# Side-chain swaps in a minibinder against a Photobacterium acetyltransferase

A loop tyrosine, lying beside a helix and near a group of tryptophans, marks this site on ribosomal-protein-serine acetyltransferase from Photobacterium.

Target sequence: MKLDFELTTPRLVLRPFKPADLTAFVKAVNQSCECLQPWLEWCDTDFDQQQAYEWIEASRLSWQHDYSYELAIFDRFNDEFVGAVSLSAIVPLFNSANLGYWITHNYHRQGLATEANIAIIQFAFQMLGLTRLEIITHIDNYASQKTALACNAVFECEARNRIFYQNMPINGYVYSLVPQDLY

Starting minibinder, 93 residues: MTVEEYLRDEDALEAIRERLRRIKNSGNPAKALKEYIREVDRKSRELGLSSKERSRVFRMIFYLAMKELDEDDVRDELRELFDRGNEGMYQQI

Here is the predicted structure of the unmutated complex.
Amino acid sequence: MKLDFELTTPRLVLRPFKPADLTAFVKAVNQSCECLQPWLEWCDTDFDQQQAYEWIEASRLSWQHDYSYELAIFDRFNDEFVGAVSLSAIVPLFNSANLGYWITHNYHRQGLATEANIAIIQFAFQMLGLTRLEIITHIDNYASQKTALACNAVFECEARNRIFYQNMPINGYVYSLVPQDLY
Amino acid sequence: MTVEEYLRDEDALEAIRERLRRIKNSGNPAKALKEYIREVDRKSRELGLSSKERSRVFRMIFYLAMKELDEDDVRDELRELFDRGNEGMYQQI
């Protein structure tokens, strides 16, 4: 897909990461580590500009080749970096993907993850033609579980050894979305 | 040697590129790349690398593979490399 893609919501702009986002991305991660690190192991104080650069470059290549779709989230009015949403683990044979999301600490509990997710869910079903999205959460990540339910995802199960976390398999909750859930 | 030092070592990076060129020129690049991904996963776990460290290794291999390989031959395996290089990045666990 072309890298000049953009989604707009009432409060947000979502687009592929750009090289120019590097400093804002690193700053946002470093400021959010304490609240995000329990659920996002890569989110720590050692996350630096070189790691962010490598990630942004890989993400842009993957976008161009339709392997995955990572969108940086920005506040529509002040252009601050808010977080990210993604479609990954895409299985073309089954038209399915994993939906991931995180919001920076300063923007938590304002419905922004839900607003961003609704936009990427519409993109996934209407533009990409996917027919199933999965949200996989740690059983203790109540914030992510609430966001999944706020997006009208359906709780399916506690899946055995669904997550590999801190070098160990653990159970995870599976939430799903299908196109009819947009209605 | 840390993962950061390894990924900066030009001899180590060239070894990865040489392996990818052999994969490109094999009789079955998709199978060869899948075997290489499994080898890297096994070796990184044997070395005790964290999930973050393993993801960085896979992200570098993805970047190099996108440059060295013919996408049409290995599309599913390139997707797997990207997914492993972003393991945990967007998964809110």
């Amino acid at each position: 897909m072309k890298l000049d893609f953009e989604l707009t919501t009432p409060r947000l702009v979502l687009r592929p990461f750009k090289p120019a986002d590097l400093t804002a991305f690193v700053k946002a991660v470093n400021q959010s580590c304490e609240c995000l690190q329990p659920w996002l192991e890569w989110c720590d104080t050692d996350f630096d500009q070189q790691q962010a650069y490598e990630w942004i470059e890989a993400s842009r290549l993957s976008w161009q080749h339709d392997y995955s779709y990572e969108l940086a989230i920005f506040d529509r009015f002040n252009d601050e970096f808010v977080g990210a949403v993604s479609l990954s683990a895409i299985v073309p044979l089954f038209n399915s993907a994993n939906l991931g999301y995180w919001i920076t600490h300063n923007y938590h509990r304002q419905g922004l993850a839900t607003e961003a997710n609704i936009a990427i869910i519409q993109f996934a079903f209407q533009m990409l033609g996917l027919t199933r999205l999965e949200i996989i959460t740690h059983i203790d990540n109540y914030a992510s579980q609430k966001t999944a339910l706020a997006c009208n995802a359906v709780f399916e199960c506690e899946a055995r050894n669904r997550i590999f976390y801190q070098n160990m398999p653990i159970n995870g909750y599976v939430y799903s979305l299908v196109p009819q859930d947009l209605y | 040697m840390t993962v950061e030092e390894y990924l900066r070592d030009e001899d180590a990076l060239e070894a990865i590129r040489e392996r990818l060129r052999r994969i490109k020129n094999s009789g079955n690049p998709a199978k060869a790349l899948k075997e290489y991904i499994r080898e890297v996963d096994r070796k990184s776990r044997e070395l005790g690398l964290s999930s973050k460290e393993r993801s960085r290794v896979f992200r570098m291999i993805f970047y190099l593979a996108m440059k060295e390989l013919d996408e049409d031959d290995v599309r599913d395996e390139l997707r797997e490399l990207f997914d492993r290089g972003n393991e945990g990045m967007y998964q809110q666990i």

The binder's fourth and fifth helices surround that tyrosine, target Y67, and cover the neighboring helix, while its C-terminal tail reaches target W42, W55 and W102. All structures, and all verdicts on whether binding rises, falls or holds, are computed rather than measured. Each variant is compared with the baseline, the best design up to that point.

## 1. I93F

Binder I93 ends the tail and hydrogen-bonds through its backbone to target N141. Phenylalanine here is expected to make little difference, so the baseline stands. The ring adds contacts with target W39 and I163 and the backbone bond survives, but the extra packing brings no evident benefit.

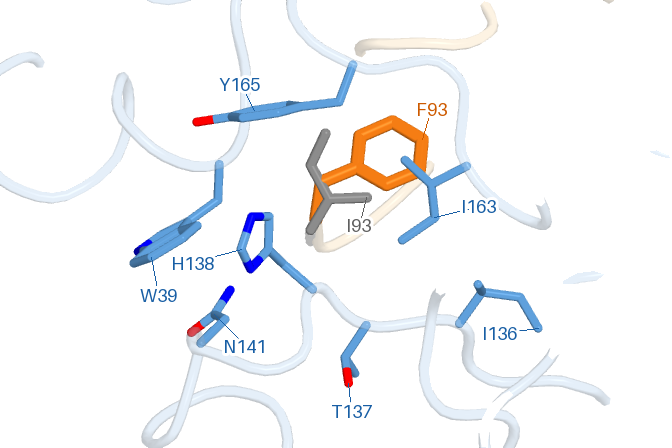
I93F, with the old side chain in gray, the new one in orange, and target residues including W39, N141 and I163 in blue. Dashes in these pictures mark polar contacts in a single prediction; the discussion ignores those that don't recur across predictions.

## 2. F82S

In the binder's fifth helix, F82 rests against target A58, S59, S62, S68 and E70. The swap to serine is expected to help greatly, and the variant becomes the baseline. Binder S82 hydrogen-bonds to target S62 and touches Y67, while binder N86 gains a hydrogen bond to target E70. A small hydroxyl probably suits this largely polar patch better than a bulky ring.

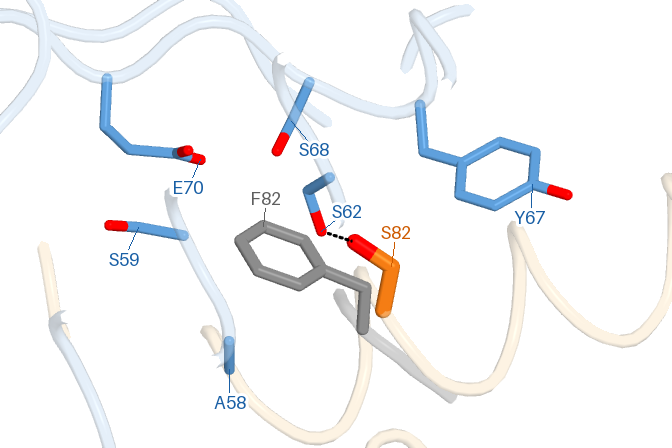
F82S beside target S62, Y67, S68 and E70.

## 3. F62T

Binder F62, in the fourth helix, lies against target A58, L61, S62 and Y67. Threonine is expected to hurt badly and is not kept. It makes no lasting target contact, and gains elsewhere, including a salt bridge from binder R8 to target D48, do not compensate. It is probably too short to fill the ring's place.

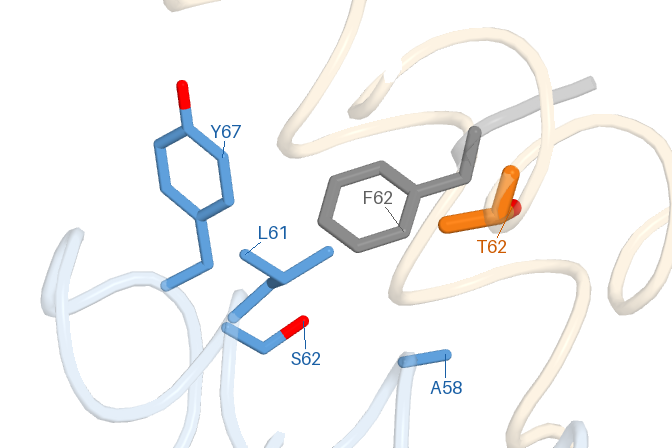
F62T facing target A58, L61, S62 and Y67.

## 4. M89R

In the binder's tail, M89 touches target W42 and W55, with a backbone hydrogen bond to W42. Arginine is expected to leave binding about the same, and methionine stays. R89 contacts target W55 and E70 but leaves W42. Its long aliphatic stem may partly stand in for methionine.

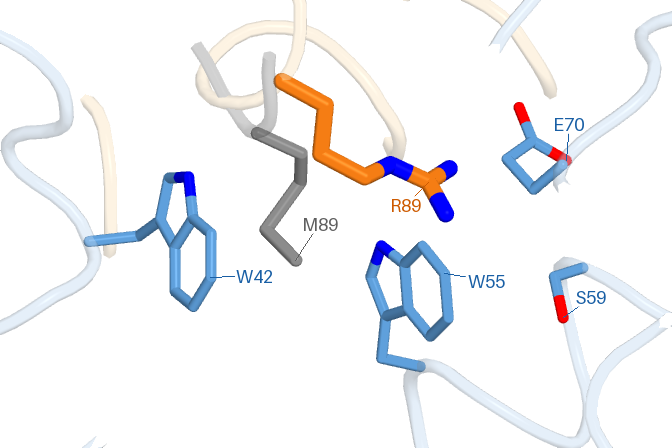
M89R among target W42, W55 and E70.

## 5. M66F and S82R

Binder M66, in the fourth helix, contacts target L61, H65 and Y67, while binder S82 bonds to target S62 and touches Y67. Together the swaps are expected to hurt severely, and both are dropped. R82 forms hydrogen bonds and a salt bridge to target E70, yet both new residues lose target Y67. Crowding around the tyrosine is plausible, though neither swap can be blamed alone.

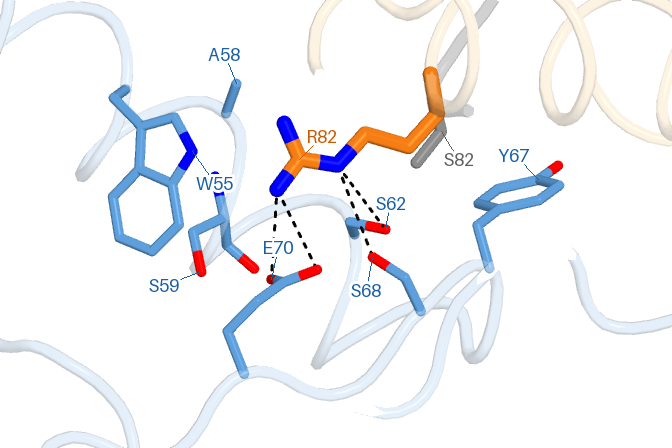
S82R with target S62, Y67, S68 and E70.

## 6. I93F

In the present baseline, binder I93 lies against target L36, W39 and H108. Phenylalanine is again expected neither to help nor to hurt, and is not adopted. This time the ring settles by target Y101 and W102, suggesting that the tail's tip has no single preferred seat.

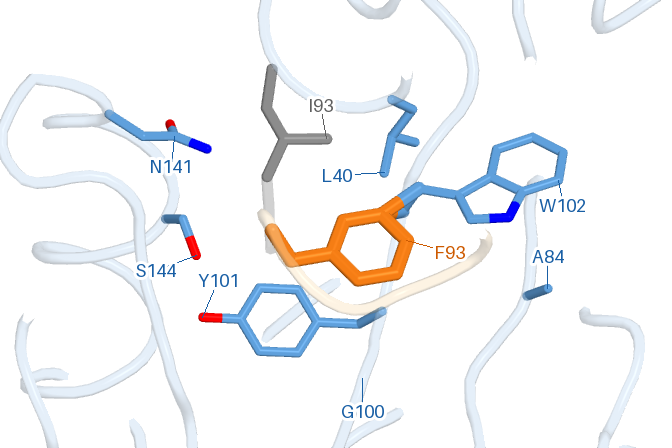
I93F near target Y101 and W102.

## 7. F62S

Serine replaces the binder ring that spans target A58, L61, S62 and Y67. This swap is expected to hurt greatly, so F62 remains. Like threonine, serine finds no stable partner on the target. The two results suggest that this position needs a large nonpolar side chain.

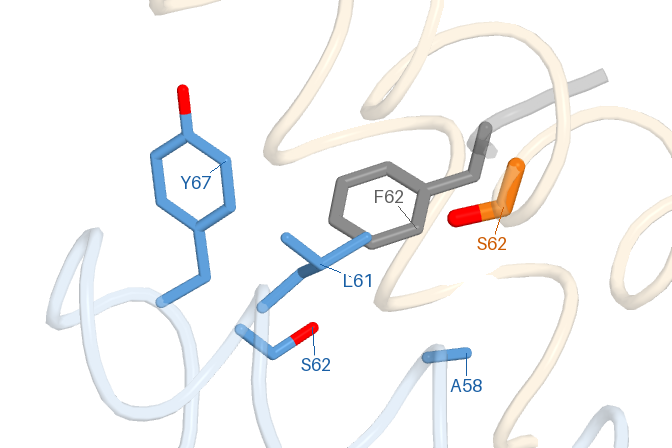
F62S opposite target A58, L61, S62 and Y67.

## 8. Q92N

Binder Q92, in the tail, touches target Y101, I135, T137 and S144 and hydrogen-bonds with L99 and N141. No real change in binding is expected from shortening it to asparagine, and the baseline holds. N92 retains target Y101 and N141 and bonds to S144 and the I136 backbone, apparently an even trade.

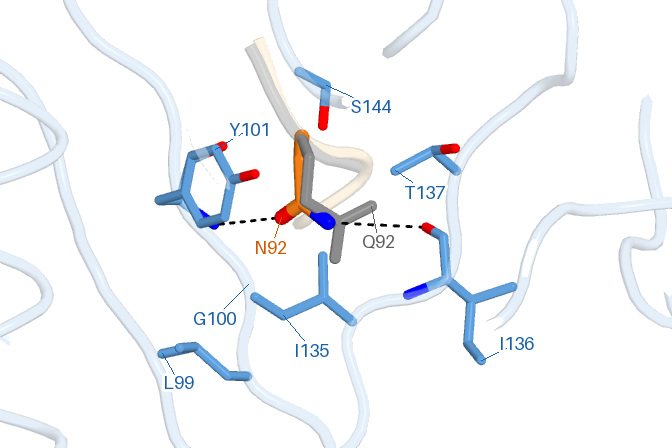
Q92N amid target L99, Y101, I136 and S144.

## 9. R59V and R79M

Binder R59, in the fourth helix, runs along target E54, W55 and A58. Binder R79, in the fifth, hydrogen-bonds to the backbone of target D66 and Y67. Replacing both is expected to hurt heavily, and the arginines stay. The variant cannot be placed reliably on the target, so its contacts are unknown. Lost reach, hydrogen bonding or positive charge could each contribute.

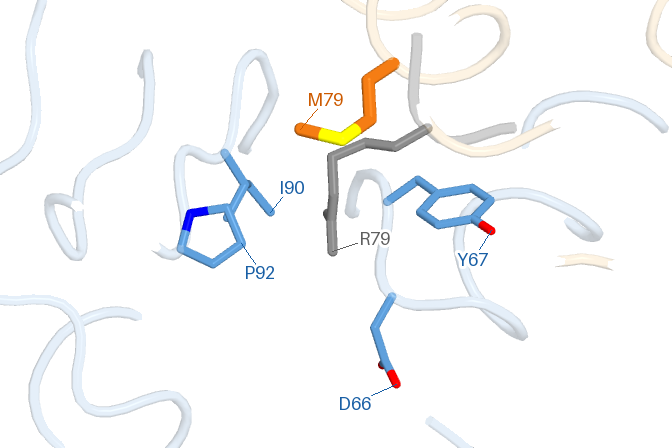
R79M by target D66, Y67, I90 and P92.

## 10. Y90T

In the binder's tail, Y90 nestles among target W55, E70, W102, G100 and the strand from A84 to S86. Threonine is expected to be roughly neutral and is not carried forward. Of those partners, it keeps only S86. The contacts do not explain why losing so much packing costs so little.

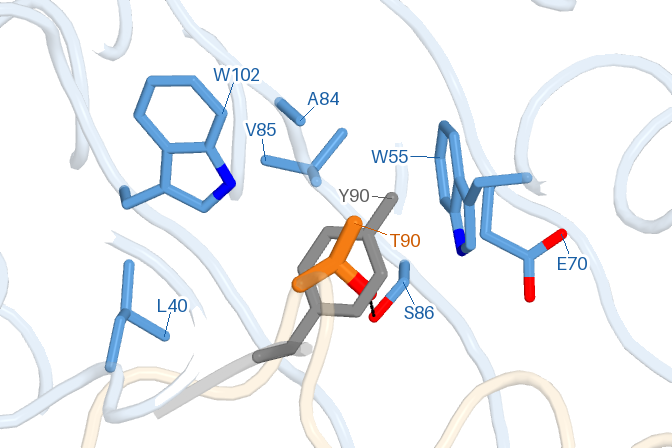
Y90T with target W55, E70, S86 and W102.

## 11. E4S and S51Q

Binder E4, in the first helix, grazes target Q50, and binder S51, in the fourth, brushes target E41 and N167. The pair is expected to help and enters the baseline. The backbone of binder S4 now hydrogen-bonds to target Q50, as does binder R8, while the new glutamine only skims target E41 and F164. A better-seated first helix may be the reason, but the swaps are not tested separately.

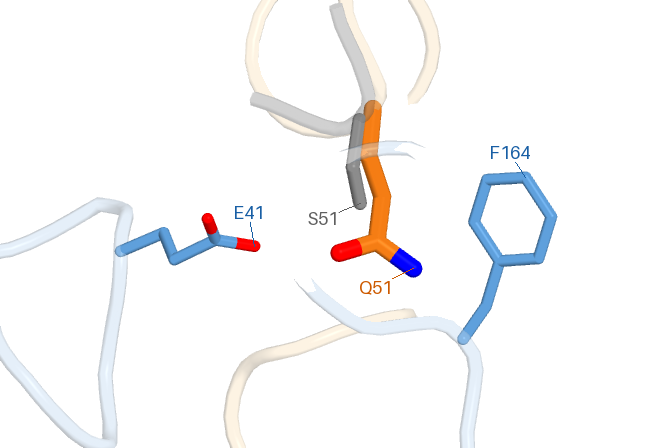
S51Q near target E41 and F164.

## 12. M89E

Glutamate takes the place of binder M89, which leans on target W42 and W55. It is expected to hurt sharply and is rejected. No trustworthy bound arrangement emerges. Since arginine was tolerated, the likely trouble is a shorter, negatively charged side chain beside the tryptophans and target E70.

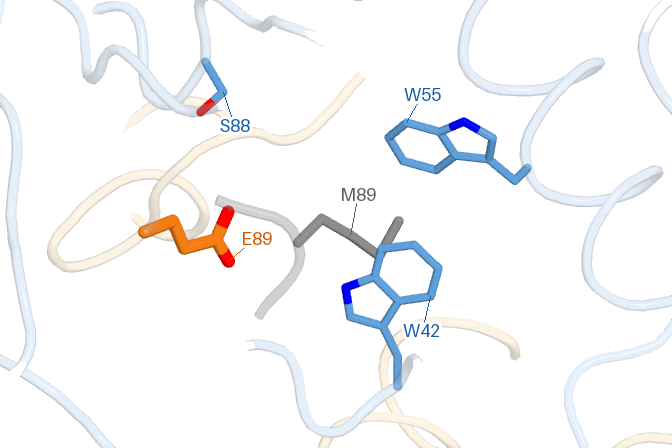
M89E laid onto the earlier design's pose, with target W42, W55 and S88.

## 13. S4K and Q92N

Binder S4 bonds through its backbone to target Q50, and binder Q92 contacts target Y101, T137, N141 and S144. The combination is expected to hurt, leaving the baseline unchanged. N92 gains hydrogen bonds to the target backbone, but K4 has no settled contact and binder R8 loses its bond to target Q50. Q92N alone was neutral on an earlier baseline, which makes S4K the likelier cause.

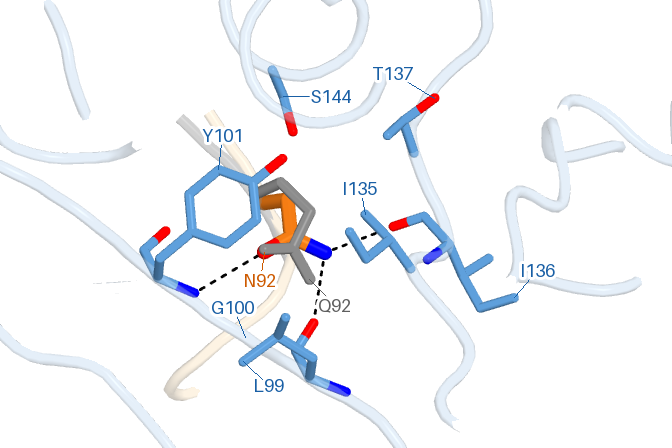
Q92N alongside target L99, Y101, I135 and I136.

## 14. Y63I

Binder Y63, in the fourth helix, meets target E57 and L61. Isoleucine is expected to help, and it joins the baseline. I63 keeps both partners and adds target E54 and A58, while binder R75 regains a bond to the backbone of target H65. The compact, branched side chain probably fits closer against the target helix.

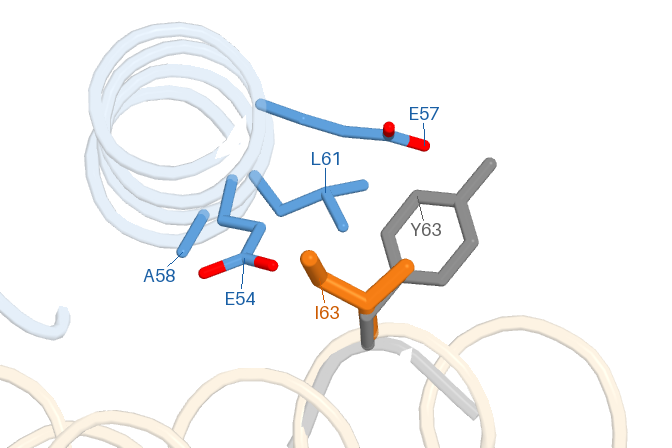
Y63I against target E54, E57, A58 and L61.

## 15. R59V and I63Y

Binder R59 and I63 share target E54 and A58, with R59 also reaching W55, and I63 reaching E57 and L61. These swaps are expected to hurt greatly, and neither is retained. V59 touches only target E54, and Y63 only target L61. Restoring tyrosine undoes the previous gain, and the larger size of this loss suggests that valine adds its own cost.

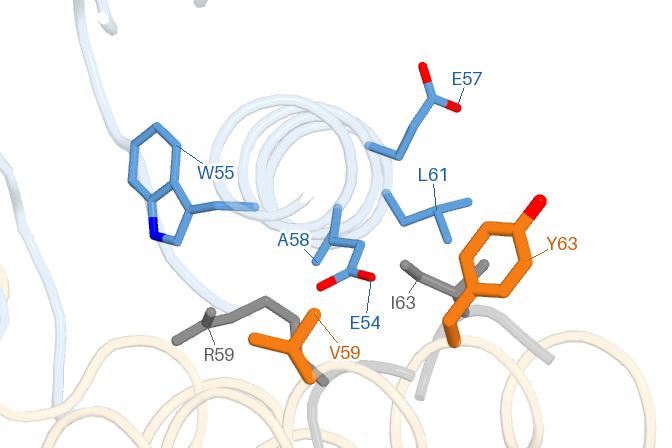
R59V and I63Y along target E54, W55, E57, A58 and L61.

## What the target wants

The best design carries E4S, S51Q, Y63I and F82S. It has a confidently modelled interface and is predicted to bind far better than the start.

Final sequence: MTVSEYLRDEDALEAIRERLRRIKNSGNPAKALKEYIREVDRKSRELGLSQKERSRVFRMIFILAMKELDEDDVRDELRELSDRGNEGMYQQI

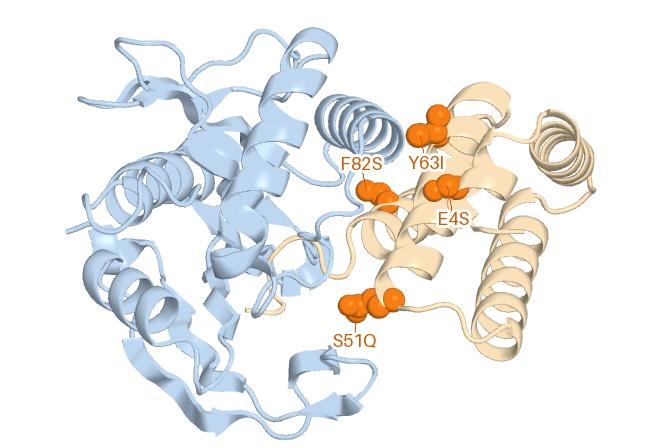
The final complex, with the target in pale blue, the binder in pale orange, and side chains that differ from the start as orange spheres.

The predictions favor close coverage of the target helix from E54 to H65 and of the adjoining Y67. On the binder, that means a large nonpolar residue such as phenylalanine at 62, isoleucine over tyrosine at 63, and a small hydrogen-bonding serine at 82. They also support keeping binder R59, M66 and R79, and pairing S4 with Q51, although that evidence comes only from combined swaps.

The binder's tail is more forgiving, with little predicted response to the swaps tried at 90, 92 and 93. Position 89 accepts the long side chains of methionine or arginine against target W55. The predictions argue against glutamate there, against small polar residues at 62, and against bulk at 82, even when the larger side chain touches more of the target.